The target is a response regulator receiver domain-containing protein from Rhodobacterales.

Target sequence: MIRLLHVEDDLDILEITLMALGISGEFEIKQCSSPEDALREVEQFGPDVLLLDLMMPGMSGDILLGKLRTIPSLATTTAIFMTARAQPHEIEALISKGAKDVIVKPFDALTLGDQVKAIFERA

Starting nanobody, numbered sequentially rather than by an antibody scheme: QVQLVEYGGGSVQAGGYLRLSCVASGSISSIIAIGWYRQAPGKERELVASIYSSGRELYADSVKGRFTISRDNAKNTVYLQMNSLKPEDTAVYYCAALFPDYVTGLYWGQGTQVTVSS

The two are predicted to dock like this:
Amino acid sequence: MIRLLHVEDDLDILEITLMALGISGEFEIKQCSSPEDALREVEQFGPDVLLLDLMMPGMSGDILLGKLRTIPSLATTTAIFMTARAQPHEIEALISKGAKDVIVKPFDALTLGDQVKAIFERA
Amino acid sequence: QVQLVEYGGGSVQAGGYLRLSCVASGSISSIIAIGWYRQAPGKERELVASIYSSGRELYADSVKGRFTISRDNAKNTVYLQMNSLKPEDTAVYYCAALFPDYVTGLYWGQGTQVTVSS
């Protein structure tokens, strides 16, 4: 069971992502609707994967990742950004900020779980 | 193209039961998952239970052991059997479907009111 923390302010995306990630039954999913909730809850949950929306009000996903990385247990936790911004330059910048990969929105609900697992398992 | 209509809502006293139905106008054989969400006044919508094309069932912790989701493909219907109802279960209950297409959201029904009085 892969422990996944999903942070996303759009309630529709939270709902579809939860249902999509549930297809395989391989994930234990915790969702936060704000970066602030994620910071409060992350240590107790102990995620294997951080799935972070990039554009959120108040604090972007890349800023959130920077704050999460200050927590020792999360220093090397797999981080994946979800973004509508797909130019190669933009993706490269997110990787340099400590993400292992980027998932471009809109995503395929059938394959989302496989995509996340493949990223997580990649050496 | 697919329409979802919820039936079976109503008022019941605590400890009672209700059975909700979600009827699809198209075939549900192509649907990846159908779930029940609920929204109480002043709260965000939350997933209650879902059933996947594989037959896999998921439940929110708050309803485990009390609610059962099931599917009848011949009738294009998904059911939510709700037993041992509590006032905290009072909400509008929505049926929602996940399709294999590109999606920016779920396909939603109109909702049905469930009221549990103490």
């Amino acid at each position: 069971m892969i422990r996944l923390l999903h942070v996303e302010d759009d309630l529709d995306i939270l709902e579809i992502t939860l249902m999509a990630l549930g297809i395989s039954g391989e994930f234990e999913i915790k969702q936060c609707s704000s970066p602030e909730d994620a910071l409060r809850e992350v240590e107790q949950f102990g995620p294997d994967v951080l799935l972070l929306d990039l554009m959120m009000p108040g604090m972007s996903g890349d800023i959130l990742l920077g704050k999460l990385r200050t927590i020792p247990s999360l220093a090397t936790t797999t981080a994946i950004f979800m973004t509508a911004r797909a130019q190669p330059h933009e993706i490269e910048a997110l990787i340099s900020k400590g993400a292992k990969d980027v998932i471009v929105k809109p995503f395929d609900a059938l394959t989302l779980g496989d995509q996340v697992k493949a990223i997580f398992e990649r050496a | 193209q697919v329409q979802l209509v919820e039936y079976g809502g109503g008022s019941v006293q605590a400890g009672g039961y209700l059975r909700l139905s979600c009827v699809a106008s198209g075939s549900i054989s192509s649907i990846i998952a159908i779930g029940w969400y609920r929204q109480a006044p002043g709260k965000e919508r939350e997933l209650v239970a879902s059933i996947y094309s594989s037959g896999r069932e998921l439940y929110a912790d708050s309803v485990k052991g009390r609610f059962t989701i099931s599917r009848d493909n011949a009738k294009n219907t998904v059911y939510l059997q709700m037993n041992s109802l509590k006032p905290e279960d009072t909400a509008v209950y929505y049926c929602a479907a996940l399709f294999p297409d590109y999606v920016t959201g779920l396909y939603w029904g109109q909702g049905t009111q469930v009221t549990v009085s103490s």

All structures and changes in binding described here were predicted by a computational model, not measured.

## Design 1

The nanobody substitutions I34M and V103T were predicted to be advantageous, and this design became the incumbent. In CDR3, V103 had rested against target helix residue I16; the similarly sized but polar threonine met target loop residue P106 instead, while binder Y102 lost its contact there. Position 34 in CDR1 gave up a marginal contact with target M19. These shifts do not readily explain the gain.

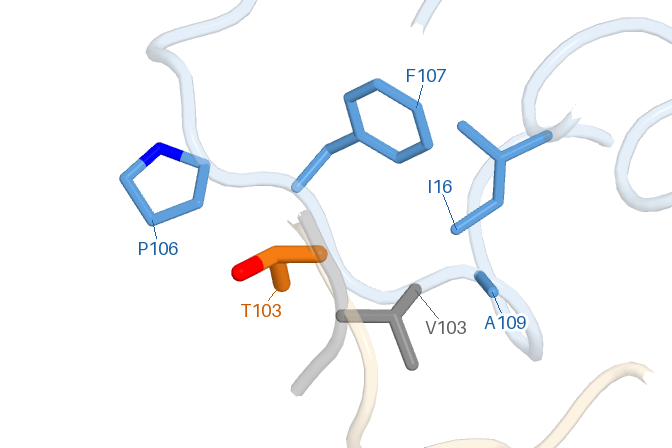
V103T, with the old side chain gray, the new one orange, and target I16, P106, F107 and A109 blue. In every panel, a dashed line is a polar contact in that particular model; the discussion ignores those that don't recur across predictions.

## Design 2

Adding I32V, S53N, E57T and G105R was predicted to be advantageous, and all four were carried forward. Binder G105 had only grazed target D12 and I16, whereas arginine packed against D12. A positive charge beside this acidic residue may have helped, although no salt bridge appeared. Binder Y102 also gained contacts with target P106 and D108, and binder L98 with target I23. The shorter V32 drew back from target I23 and L110, while binder positions 53 and 57 still made no stable contact.

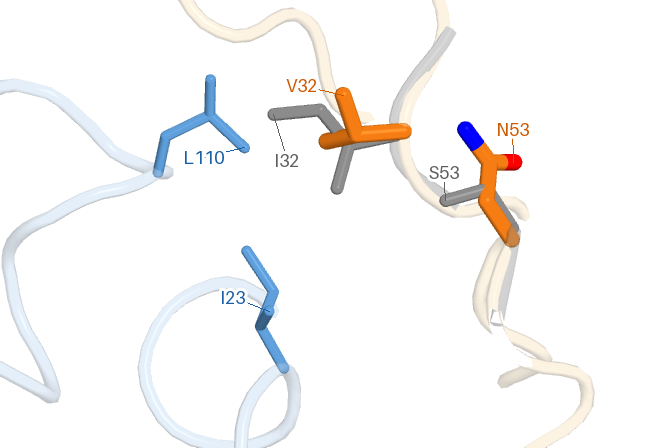
I32V and S53N, shown with target I23 and L110.

## Design 3

Together, Y52S, Y102F, R105Y and L106W were predicted to be severely damaging. In the incumbent, Y52 of CDR2 hydrogen-bonded to the backbone of target M19 and covered M19, G22 and I23. Serine is probably too short to do both jobs, but the variant could not be placed reliably, and the three CDR3 substitutions may also have contributed.

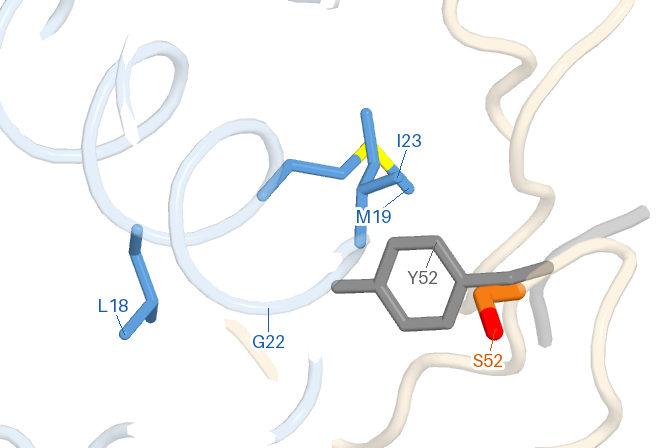
Y52S beside target L18, M19, G22 and I23.

## Design 4

V32G, Y52N, F99Y and Y102L made a combination predicted to be highly damaging. Binder N52 hydrogen-bonded to the backbone of target I23 but lacked the tyrosine's contacts with M19 and G22. Binder Y102 had spanned target P106, F107 and D108; leucine kept only P106. Positions 32 and 99 had little contact to lose, so removing the two broad rings plausibly mattered more.

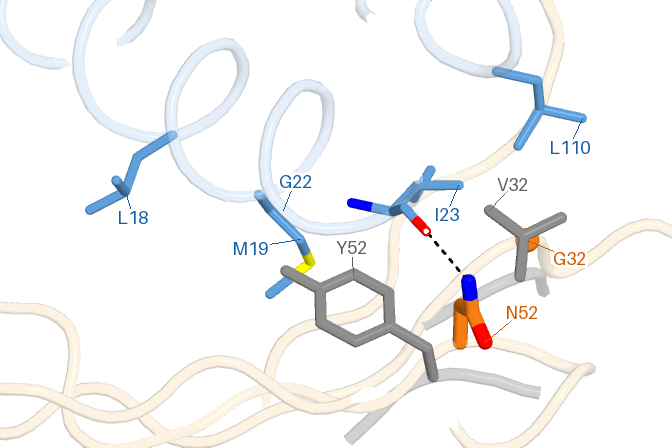
Y52N and V32G with target M19, G22, I23 and L110.

## Design 5

The prediction for I28V, L58I and F99I was advantageous, making this the new incumbent. Binder position 28 stayed off the interface, I58 in CDR2 began to brush target G22, and position 99 in CDR3 lost a faint contact with target A109. Such small differences leave the improvement unexplained.

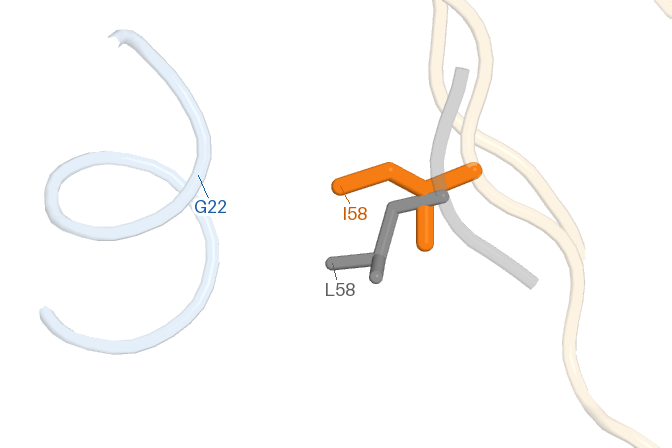
L58I near target G22.

## Design 6

R56M, L98F and Y102F were predicted to be very damaging, and no dependable binding arrangement emerged. The incumbent's R56 hydrogen-bonded to the backbone of target G22 and I23, which a methionine side chain cannot do. Its L98 nestled among target I16, M19, A20, I23 and A109, where a rigid phenyl ring may not fit.

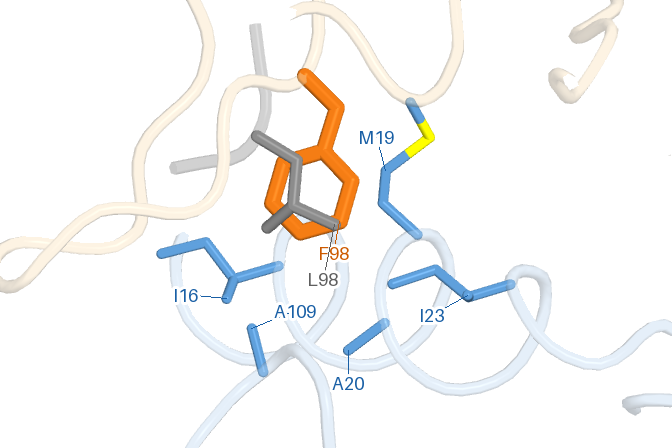
L98F among target I16, M19, A20, I23 and A109.

## Design 7

The CDR3 pair T104H and L106D was predicted to be strongly damaging, leaving the nanobody's placement uncertain. Binder T104 had only skimmed the surface, but L106 lay against target E15, I16 and M19. Aspartate would put a negative charge beside a glutamate and two hydrophobic side chains, a likely mismatch on both counts.

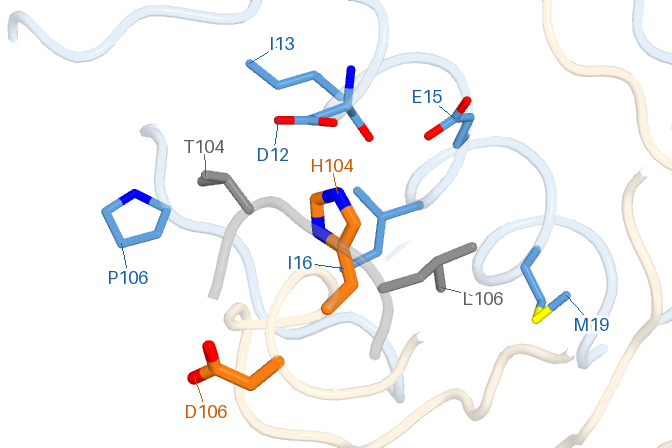
T104H and L106D overlaid on the incumbent's pose, with target D12, I13, E15, I16, M19 and P106.

## Design 8

Combining G35F, I58T and Y102E was predicted to be severely damaging. The nanobody adopted a different pose: position 35 moved from near target M19 to A109, position 58 moved from near target G22 to P106, and E102 had no lasting contact. Added bulk at 35, or repulsion between binder E102 and target D108, could have disfavored the original arrangement.

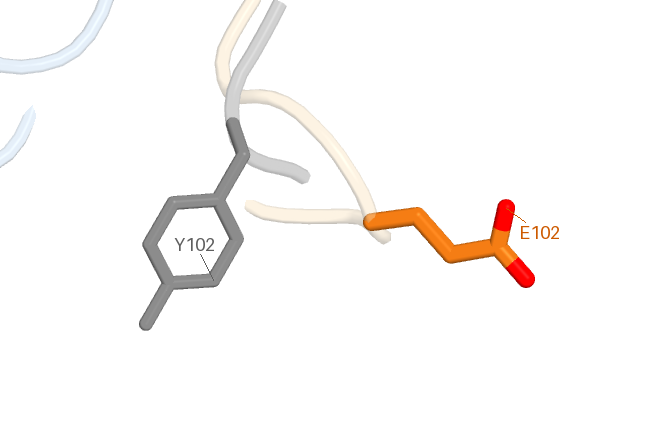
Y102E, with the incumbent overlaid on the new pose and no target residue close enough to draw.

## Design 9

Y52I, Y102D, T104R and L106S were predicted to be highly damaging as a set. No trustworthy pose was found, so only the old contacts offer clues. The substitutions removed large side chains from both the target's helix around M19 and its loop around P106, probably weakening the two patches at once.

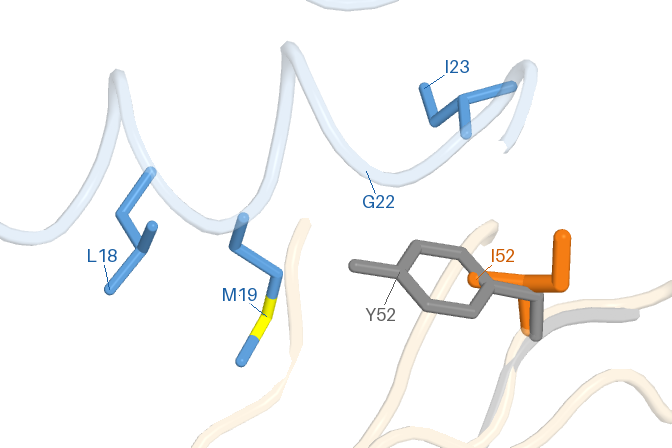
Y52I overlaid on the incumbent's pose, with target L18, M19, G22 and I23.

## Design 10

For Y52F with R105Y, the predicted effect was strongly damaging, and the binding geometry was unresolved. Phenylalanine lacks the hydroxyl available for bonding to the backbone of target M19, while tyrosine at 105 removes the positive charge beside target D12. Either loss could have been responsible.

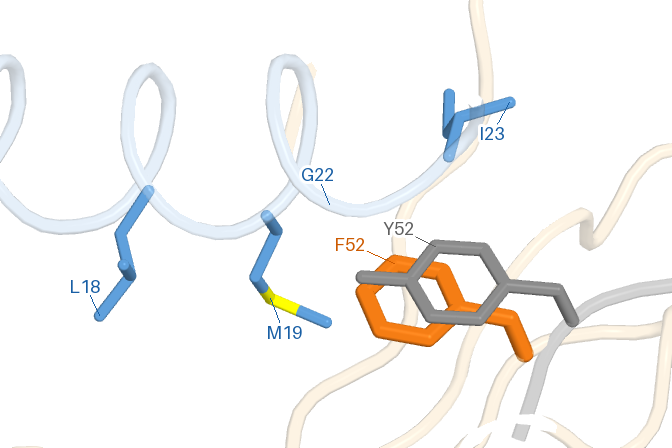
Y52F beside target L18, M19, G22 and I23.

## Design 11

Pairing A33G with Y52F was predicted to be very damaging. Binder F52 still covered target M19, G22 and I23, but its hydrogen bond was gone, as were those from binder R56 to the target backbone. This suggests that ring packing alone was insufficient. However, A33G also thinned the contact with target M19, so the hydroxyl's contribution was not isolated.

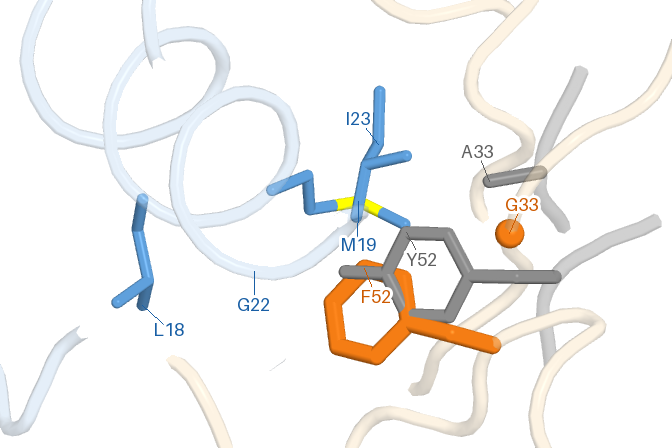
Y52F and A33G with target L18, M19, G22 and I23.

## Design 12

Y52T and Y102I were predicted to be severely damaging. Binder T52 reached only target I23, and I102 scarcely met target P106. Binder L98 also lost target I16 and I23, and binder R56 lost its bond to target G22. New contacts, including a hydrogen bond from binder T104 to the backbone of target F107, apparently could not compensate.

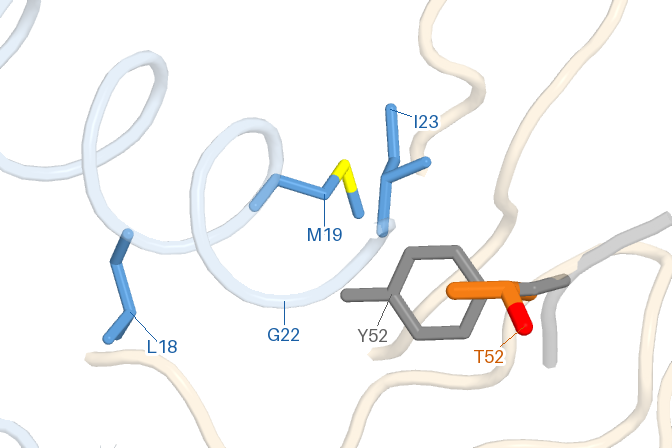
Y52T beside target L18, M19, G22 and I23.

## Design 13

Within CDR3, L98S, R105V and L106Y were predicted to be highly damaging, with no convincing placement on the target. Both original leucines had pressed against target I16 and M19. A small, polar serine would likely leave a gap on this hydrophobic patch, whereas tyrosine might crowd it.

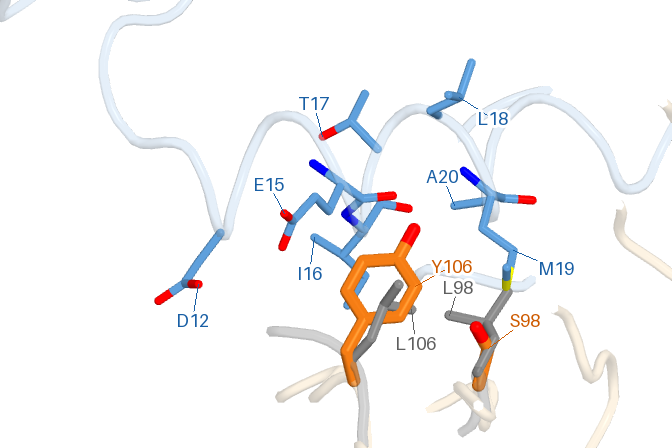
L106Y and L98S overlaid on the incumbent's pose, with target residues including E15, I16, M19 and A20.

## Design 14

Introducing S50K, Y102K and R105Q was predicted to be strongly damaging. Binder K102 might seem a good partner for target D108, but it sacrificed the ring that lay on target P106 and F107. S50K added charge near hydrophobic target M19, and R105Q removed it near target D12. Without a reliable pose, these explanations remained tentative.

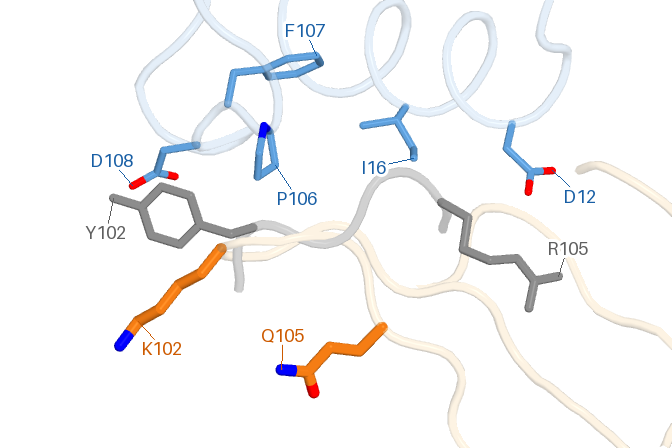
Y102K and R105Q with target D12, I16, P106, F107 and D108.

## Design 15

The set V32W, R56N, R105Y and L106D was predicted to be very damaging and yielded no credible complex. Tryptophan may have been too large where binder V32 met target L110, and asparagine too short to reproduce binder R56's hydrogen bonds. As in design 7, binder D106 would have faced acidic target E15.

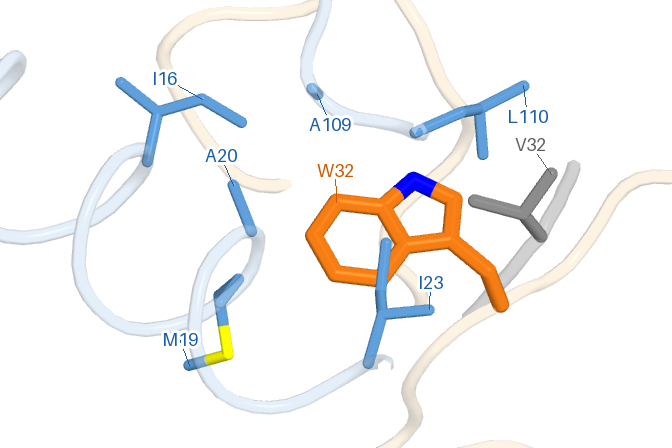
V32W with target I16, M19, A20, I23, A109 and L110.

## Design 16

V32L, G35Q, Y52S and L98F were predicted to be severely damaging. The nanobody settled differently, with L32 on target L18 instead of L110, and S52 hydrogen-bonded to target E15. Binder F98 met target L18 and G22, leaving the hydrophobic site that leucine had filled. The new contacts were apparently a poor exchange.

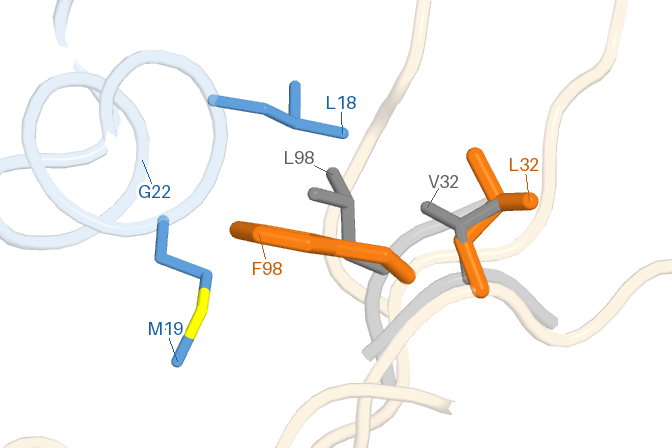
L98F and V32L, with the incumbent overlaid on the new pose, near target L18, M19 and G22.

## What the target wants

Design 5 was the best overall, predicted to bind far better than the starting nanobody. It carried I28V, I32V, I34M, S53N, E57T, L58I, F99I, V103T and G105R.

Final sequence: QVQLVEYGGGSVQAGGYLRLSCVASGSVSSIVAMGWYRQAPGKERELVASIYNSGRTIYADSVKGRFTISRDNAKNTVYLQMNSLKPEDTAVYYCAALIPDYTTRLYWGQGTQVTVSS

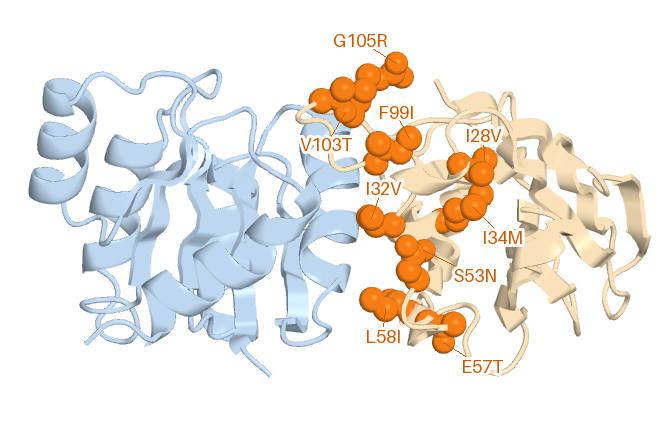
The final complex, with the target pale blue, the binder pale orange and the substituted side chains as orange spheres.

The predictions favored medium-sized hydrophobic side chains, binder L98 and L106, over target I16 and M19. They also favored binder Y52 and R56 hydrogen-bonding to the backbone at the end of that helix, an aromatic Y102 across target P106 to D108, and probably a positive R105 beside target D12. Binder V32 and P100 covered target L110. Framework residues also contributed, notably Y37, W108 and the salt-bridging R45 around target E15, but were never varied.

The predictions argued against replacing the tyrosines at 52 and 102, making positions 98 or 106 polar or bulky, and placing acidic residues near target E15 or D108. Because every design combined substitutions, these preferences for individual positions remain inferences.